# Antibody Fv designs against a cyanobacterial DUF4160 protein

## The starting interface

The starting design was an antibody Fv bound, in the model, to a DUF4160 domain-containing protein from Cyanophyceae. All structures here, and all gains, losses and neutral effects, were estimated by computation rather than measured. Residues are numbered sequentially along each chain, not by an antibody scheme.

Target: MPLVLKDQKRNLYVYIYPNDHEPSHVHVFVGRKKSWDQGNIKISLGDNENAPEIIIVDPNIETKLIKEALLLIANNQDLLLEKWRSIHDKKEMDDGGSDG

Starting design: VH: EVQLQQSGPELVQPGASVKISCKTSGYKLELYRTHWVKQSHGKSLEWIGGILPIIGDISYKQSFKDKATLTVDKSSSTAYMELNSLTSEDSAVYYCATMGFKYWGQGTLVTVSA VL: DILLTQSPAILSVSPGERVSFSCRASQSVRNYLHWFQQRINGSPRLLIEYASSLASGIPSRFSGSGSGTDFTLTINSVESEDIADYYCQQSRRKVLTFGSGTKLEIK

A model of the two together, with the target as the first chain:
């Protein structure tokens, strides 16, 4: 599971799962991911017409960190979309446009 | 439990304004986009616009840009839509919805008298 | 804006029958196509998101398929509580649009 972006100052770590499907999205963890049970925030990446949005947030994550996670993704939208495409569009191209 | 409770029906005169409220509970309003949708009697649904407060993003369908104004009040957990310069074509049921349309308000009937 | 055309306008079937609803987009929406049910006097209810993902709490008799421009909602064994209007909706573009709807009648 690739780590695609980090903000060490805020202890935020951004992952793209290779087997996830659309919408294009990321998982933001507080601290490096050590287990599947670790609290995280699932954020859609949006596109050139749509801002990132929270899909779901695990309980007990502070609102301030949730806002900072969303802003981190928004400030890096183009980079993260490129990384998403690199991970998933190769699979779509190989499968003739099936699931990403 | 996520709930969206809209204000009651409105009967208004042409040229007036109306402000519909969408009071939310069970989630933090500022984290999720609130959408507004129009449904004229016997017709399909029409997206008006959406507001995502945490980053200050407000978007409108072009035909509603001068008709509707979307706001939120975080302290009361309430989203609002104001419709101005009402005509009979604005008579409809109006919905708020959130979390990718997983949760909807009950609708607010607006009737613009002739 | 992306136009969503639903056909037919009315479907009339007997309980237990399989029924399919068609939605065609004027341009590709990839899998950003969602299905809603609206019962008389009710708010819309999300059934299927992203073409084929069953929403939480929705019975397994509902399913969705398609991608690009042609999409299908299927009820594999219609029940009386399924009497409703059904709408498709796209979120591929910033301006969201809904289809014209299909009314399901049960005989």
């Amino acid at each position: 599971m690739p780590l695609v972006l980090k903000d060490q100052k805020r202890n935020l770590y951004v992952y793209i799962y290779p087997n996830d499907h659309e919408p294009s999205h990321v998982h933001v963890f507080v601290g490096r991911k050590k287990s599947w049970d670790q609290g995280n925030i699932k954020i859609s990446l949006g596109d050139n017409e749509n801002a990132p949005e929270i899909i779901i947030v695990d309980p007990n994550i502070e609102t301030k960190l949730i806002k900072e996670a969303l802003l981190l993704i928004a400030n890096n939208q183009d980079l993260l979309l490129e990384k998403w495409r690199s991970i998933h569009d190769k699979k779509e191209m190989d499968d003739g446009g099936s699931d990403g | 439990e996520v709930q969206l409770q809209q204000s009651g029906p409105e009967l208004v005169q042409p040229g007036a304004s109306v402000k519909i409220s969408c009071k939310t509970s069970g989630y933090k309003l500022e984290l999720y986009r609130t959408h507004w949708v129009k449904q004229s009697h016997g017709k399909s649904l029409e997206w008006i616009g959406g507001i995502l407060p945490i980053i200050g993003d407000i978007s409108y369908k072009q035909s509603f840009k001068d008709k509707a104004t979307l706001t939120v009040d975080k302290s009361s957990s309430t989203a609002y839509m104001e419709l101005n310069s009402l005509t009979s074509e604005d008579s409809a049921v109006y919905y708020c919805a959130t979390m990718g349309f997983k949760y909807w308000g009950q609708g607010t009937l607006v009737t613009v008298s002739a | 804006d992306i136009l969503l055309t639903q056909s037919p306008a009315i479907l009339s079937v007997s309980p237990g029958e399989r029924v399919s609803f068609s939605c065609r987009a004027s341009q590709s929406v990839r899998n950003y196509l969602h299905w809603f049910q609206q019962r008389i006097n009710g708010s819309p209810r999300l059934l299927i998101e992203y073409a084929s993902s069953l929403a939480s709490g929705i019975p397994s008799r509902f399913s969705g398929s398609g991608s690009g421009t042609d999409f299908t909602l299927t009820i594999n064994s219609v029940e009386s509580e399924d009497i409703a209007d059904y709408y498709c909706q796209q979120s591929r573009r910033k301006v969201l649009t809904f289809g014209s709807g299909t009314k399901l009648e049960i005989k």

The heavy chain covered a target strand and helix. On the strand, heavy-chain R33 formed a salt bridge with target E53, and heavy-chain Y32 lay against target I54. Along the helix, heavy-chain K28 hydrogen-bonded to target T63, while heavy-chain L31, I54 and I55 met target I66, K67 and L70, respectively.

The light chain faced the loops. Light-chain R30, N31, Y32 and Y50 gathered around target E22 and P23, and light-chain R92 and R93 reached target D47 and E49. Each design below was made from, and compared with, the best one so far, called the template.

## The target loops and their neighbouring strand and helix

Heavy-chain L52→M with light-chain N31→A/Y32→F/K94→Y was expected to reduce affinity. Light-chain N31 and Y32 had both touched target E22, and phenylalanine lacks the hydroxyl for tyrosine's hydrogen bond to it. The complex could not be modelled reliably, so no one mutation could be blamed.

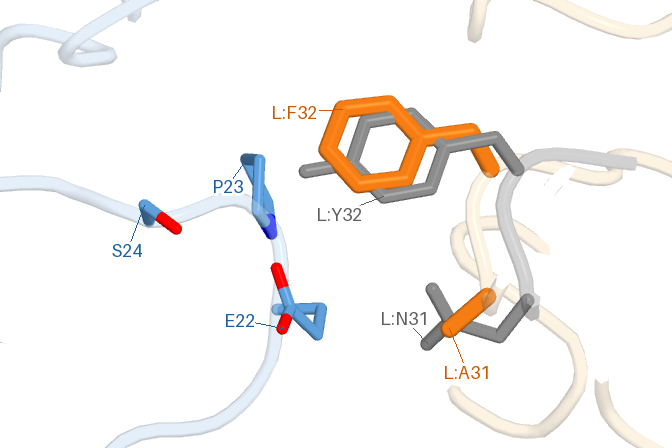
Light-chain Y32→F and N31→A near target E22, P23 and S24, with old side chains in gray, new ones in orange and target residues in blue. In every panel, a dashed line is a polar contact in that particular model; the text counts only contacts that most of the models share.

Heavy-chain K28→L/E30→K/I54→P with light-chain Y50→P was predicted to bind far more weakly. No dependable pose emerged. The prolines replaced residues resting on target K67 and P23 and may have distorted their loops, while the new lysine put a positive charge near target K67.

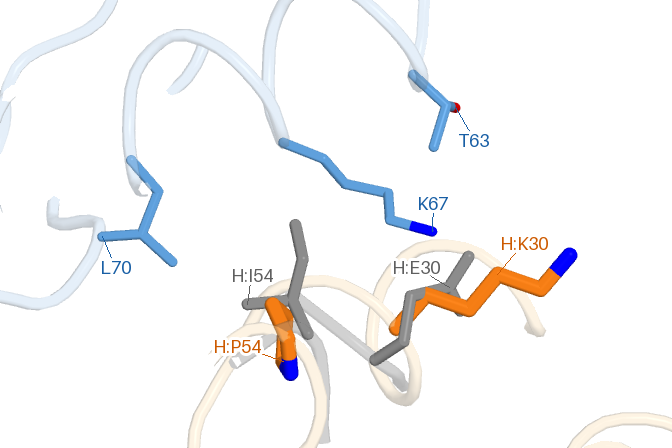
Heavy-chain I54→P and E30→K beside target T63, K67 and L70.

Heavy-chain R33→I alone was expected to reduce affinity sharply. Isoleucine cannot replace arginine's salt bridge to target E53, and the binder no longer settled into a clear position. This template apparently depended on that charge pair.

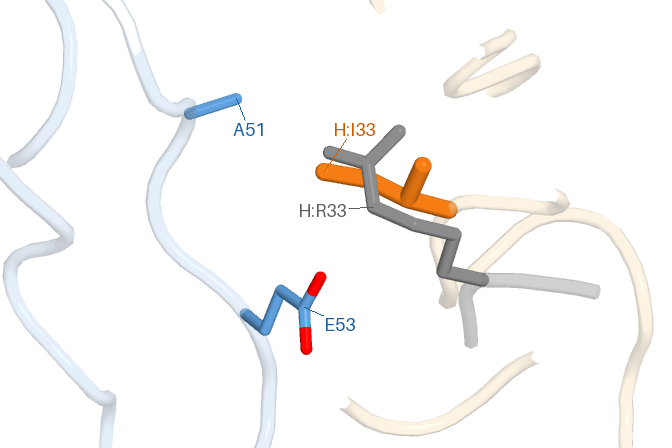
Heavy-chain R33→I beside target A51 and E53.

With heavy-chain Y32→V/I54→V and light-chain Y32→F/K94→E, the design was predicted to bind much more weakly. Its pose was uncertain. The valines offered less surface to target I54 and K67, and the glutamate may have been repelled by target E49, which the lysine had grazed.

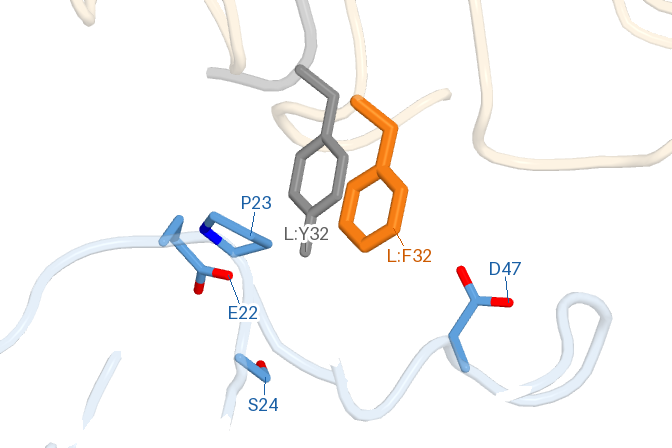
Light-chain Y32→F with target E22, P23, S24 and D47.

Heavy-chain E30→Y with light-chain S91→T was expected to reduce affinity. The original residues had only brushed target T63 and N50, respectively, and the new design gave no trustworthy pose, so the contacts left the loss unexplained.

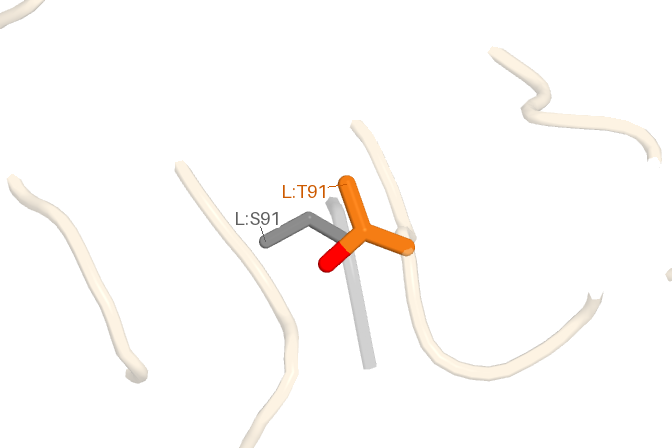
Light-chain S91→T, with no target residue close enough to draw.

The heavy-chain L52→A design was predicted to bind more tightly, and it became the template. Leucine had skimmed target P52 and E53, whereas alanine made no lasting contact. The binder shifted, giving up the hydrogen bonds from heavy-chain K28 to target T63 and from light-chain Y32 to target E22. In exchange, heavy-chain E30 and L31 settled against target K67, with E30 forming a salt bridge. Removing a poorly fitting side chain probably allowed this rearrangement.

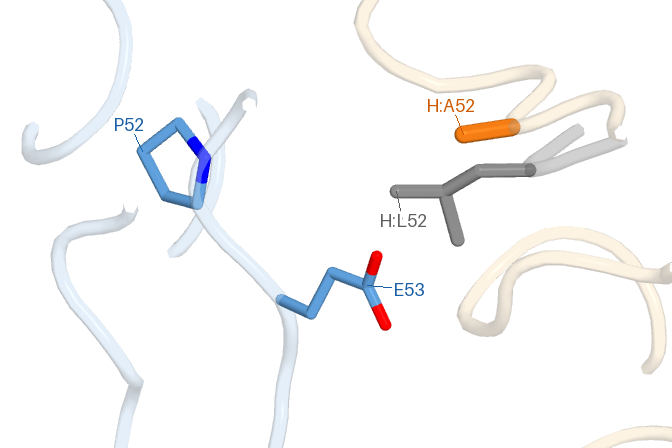
Heavy-chain L52→A next to target P52 and E53.

Light-chain Y32→R was expected to reduce affinity. The arginine gave up tyrosine's contact with target P23 for a salt bridge to target D47. Meanwhile, light-chain R92 lost its own bridge to that aspartate, light-chain R30 lost its bridge to target E22, and heavy-chain L31 left target K67. The new charge seemed to compete with existing ones, where a ring had suited the target's proline.

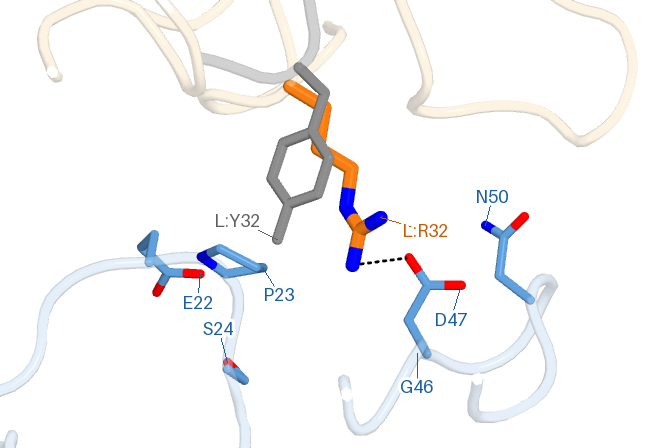
Light-chain Y32→R among target E22, P23, S24, G46, D47 and N50.

For heavy-chain Y32→D with light-chain R92→P, binding was predicted to be far weaker. No reliable complex was obtained. The pair removed both the ring lying on target I54 and the arginine paired with target D47, and a charged aspartate is a poor partner for a hydrophobic isoleucine.

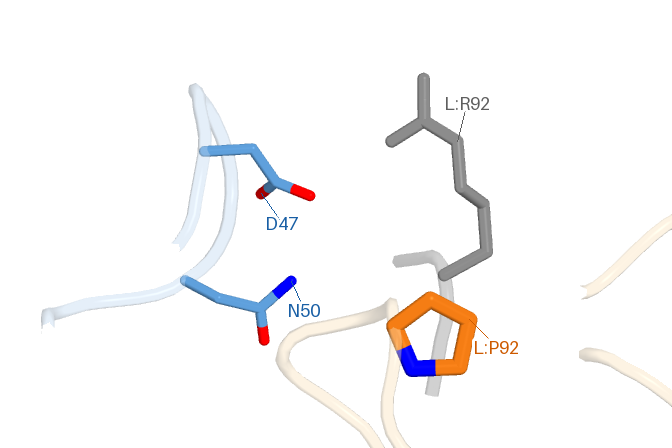
Light-chain R92→P near target D47 and N50.

## The strand edge and the heavy-chain loops

Heavy-chain A52→Y/I55→Y was expected to enhance affinity and was carried forward. Where alanine had reached nothing, heavy-chain Y52 lay on target E53 and hydrogen-bonded to the backbone of target I54. Heavy-chain Y55 kept isoleucine's contact with target L70, added target A51 and P52, and hydrogen-bonded to the P52 backbone.

The pose moved again: heavy-chain Y32 gained a hydrogen bond to the backbone of target V57, while heavy-chain I54 left target K67 and L71. The rings probably helped by covering more of the surface between strand and helix, though their separate shares were unknown.

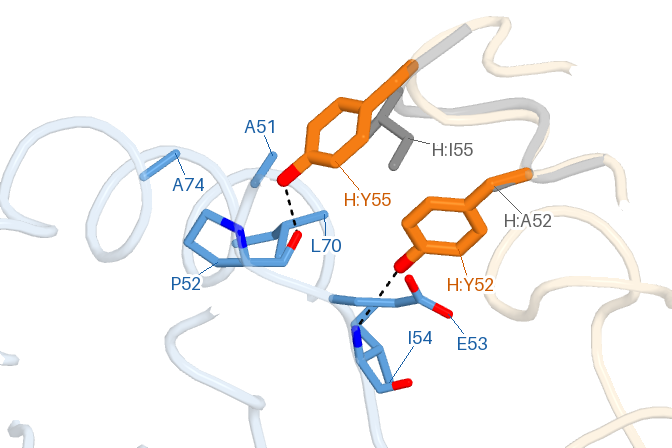
Heavy-chain I55→Y and A52→Y with target A51, P52, E53, I54, L70 and A74, the old binder laid onto the new pose.

Heavy-chain Y32→V with light-chain R30→Y/Y32→H/R93→F was predicted to bind far more weakly. The heavy-chain tyrosine had covered target I54 and I56 and bonded to the V57 backbone, but valine hardly reached target I54. The light-chain histidine lost the contact with target P23, and the other two new residues touched little or nothing. As the binder shifted, the salt bridge between heavy-chain E30 and target K67 also broke.

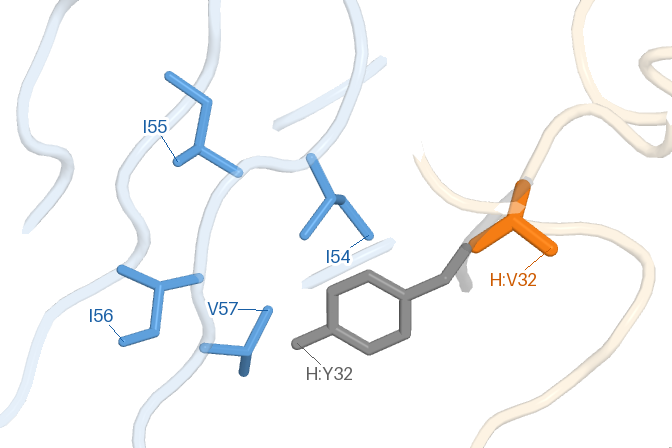
Heavy-chain Y32→V against target I54, I55, I56 and V57.

A large reduction in affinity was expected from heavy-chain Y32→G with light-chain R93→F. Neither new residue held a contact, and the pose changed. The arginine had been marginal in this template, so losing the tyrosine's hold on the target strand was the likelier cause.

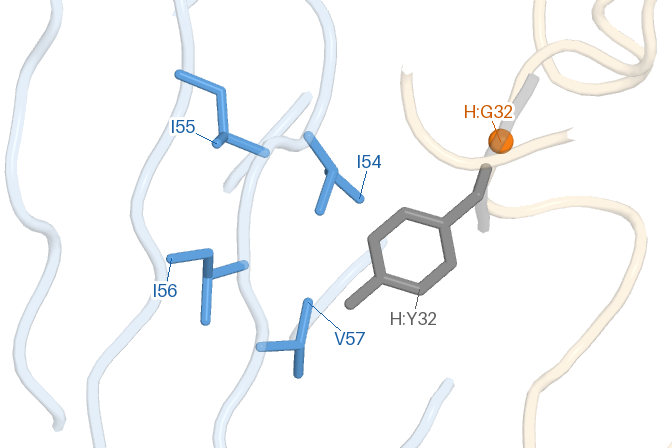
Heavy-chain Y32→G beside target I54, I55, I56 and V57.

Heavy-chain L31→F/Y32→H/Y55→K with light-chain S91→Y was predicted to bind much more weakly. The design could not be placed with confidence. It altered three heavy-chain residues that had covered target I54, I66 and L70, and lysine in particular seemed ill suited to the nonpolar patch around target A51 and L70.

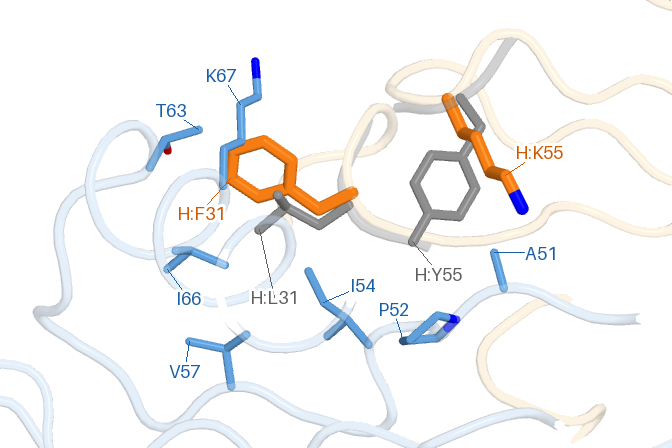
Heavy-chain L31→F and Y55→K with target A51, P52, I54, V57, T63, I66 and K67, the variant laid onto the template's pose.

Heavy-chain L31→M/Y32→W was expected to reduce affinity greatly. Methionine kept target I54 but traded target I66 for K67. Tryptophan lay on target I54 and I55, without tyrosine's contact with I56 or its bond to the V57 backbone. Heavy-chain I54 and Y55 gained helix contacts, but these evidently did not compensate; the exact fit of the original pair may have mattered more than bulk.

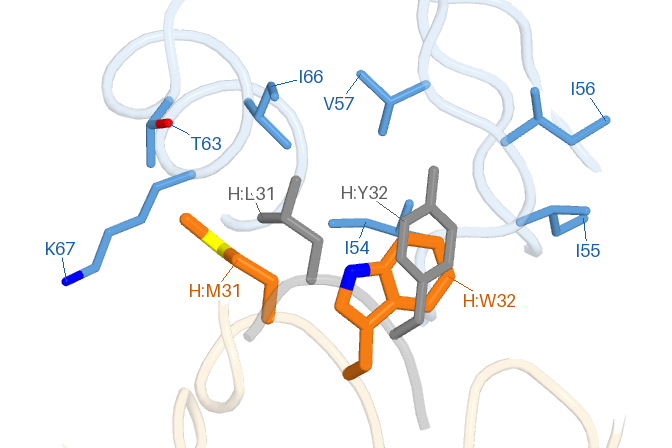
Heavy-chain L31→M and Y32→W with target I54, I55, I56, V57, T63, I66 and K67.

## The helix face and the E22–P23 loop

Heavy-chain K28→S/R33→I/Y55→F with light-chain Y32→F was predicted to bind more tightly and became the template. Heavy-chain F55 lost tyrosine's contact and hydrogen bond with target P52 but lay on target A51, L70 and A74, a good chemical match for a nonpolar ring. In the shifted pose, heavy-chain Y52 took over the bond to the target P52 backbone and spread across A51 and P52. Light-chain F32 covered both target E22 and P23.

Heavy-chain S28 only grazed target T63, heavy-chain Y32 lost its backbone bond to target V57, and heavy-chain I33 touched target E53 without a salt bridge. R33→I had been costly alone in the starting design, so the aromatic contacts added since may have made that bridge dispensable. None of the four mutations could be credited individually.

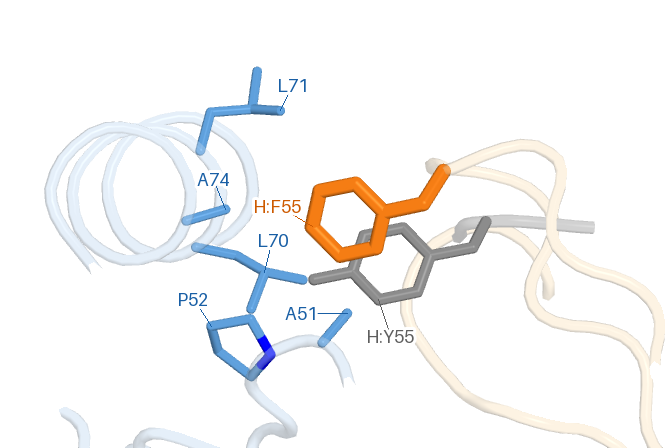
Heavy-chain Y55→F with target A51, P52, L70, L71 and A74.

Heavy-chain L31→P/Y32→F/I54→P with light-chain S28→N was expected to reduce affinity severely. No convincing pose remained. Heavy-chain L31 and I54 had together covered target I66, K67, L70 and L71, and prolines would probably both shrink that coverage and constrain the loops.

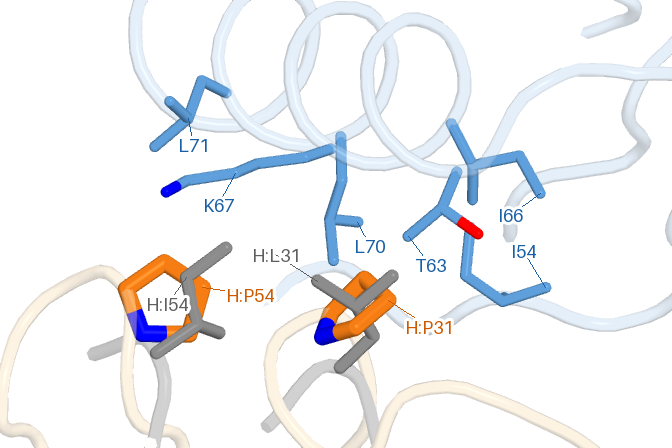
Heavy-chain L31→P and I54→P with target I54, T63, I66, K67, L70 and L71.

The design carrying heavy-chain S28→K and light-chain Y50→F was predicted to bind more weakly. The lysine regained contact with target T63, the phenylalanine stayed on target P23, and heavy-chain L31 additionally reached target L70. These contacts did not account for the decline.

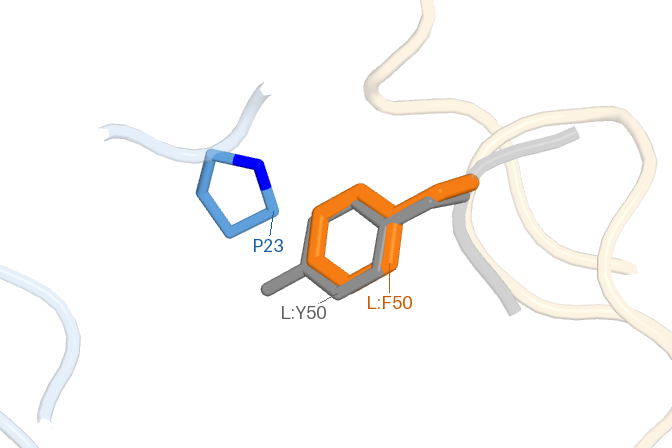
Light-chain Y50→F against target P23.

Heavy-chain D57→S with light-chain N31→S was expected to leave affinity about the same, and the template was retained. The aspartate's slight touch on target A51 disappeared, as did the asparagine's hydrogen bond to the backbone of target E22. Neither appeared essential.

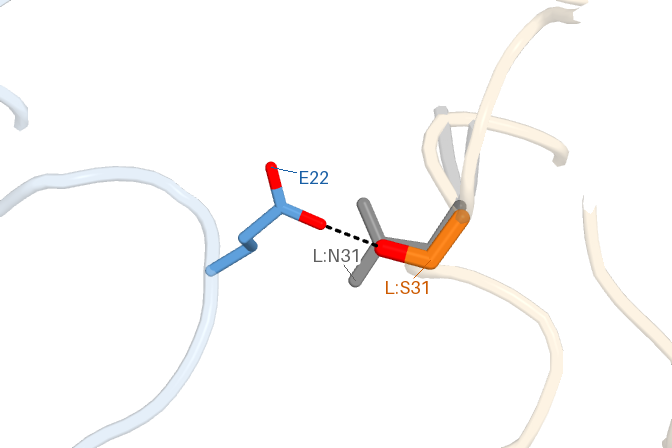
Light-chain N31→S beside target E22.

## The resulting interface

The best design carried heavy-chain K28→S/R33→I/L52→Y/I55→F and light-chain Y32→F relative to the start. It was predicted to bind far more tightly than the starting design, with a confidently modelled interface.

Final design: VH: EVQLQQSGPELVQPGASVKISCKTSGYSLELYITHWVKQSHGKSLEWIGGIYPIFGDISYKQSFKDKATLTVDKSSSTAYMELNSLTSEDSAVYYCATMGFKYWGQGTLVTVSA VL: DILLTQSPAILSVSPGERVSFSCRASQSVRNFLHWFQQRINGSPRLLIEYASSLASGIPSRFSGSGSGTDFTLTINSVESEDIADYYCQQSRRKVLTFGSGTKLEIK

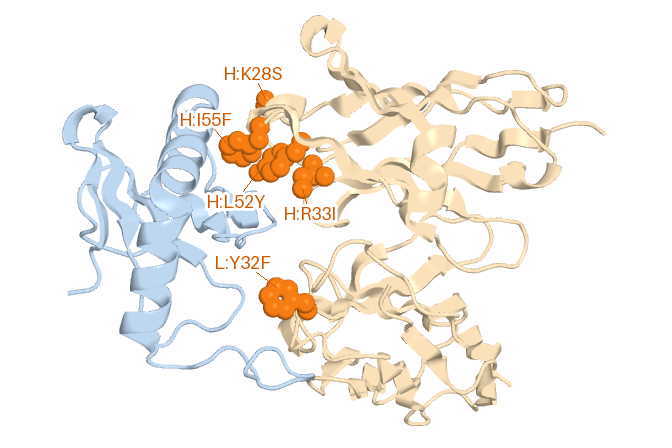
The whole final complex, with the target in pale blue, the binder in pale orange and side chains that differ from the start as orange spheres.

The predictions favored aromatic and aliphatic coverage of the target's strand and helix. That meant tyrosine at heavy-chain 52, against target A51–E53 and bonded to the backbone, and an aromatic ring at heavy-chain 55, over target A51, L70 and A74. Heavy-chain L31 and I54 supplied aliphatic contacts along the helix, and heavy-chain E30 paired with target K67. Heavy-chain Y32 was best left on target I54: every design replacing it was predicted to bind far more weakly, although each also carried other mutations.

At the target's E22–P23 loop, the models favored tyrosine or phenylalanine at light-chain 32, tyrosine at light-chain 50, and light-chain R30 to pair with the glutamate. They argued against arginine at light-chain 32, against designs that put proline or charge in place of hydrophobic contact residues, and against giving up the salt bridge to target E53 without other contacts to support the pose.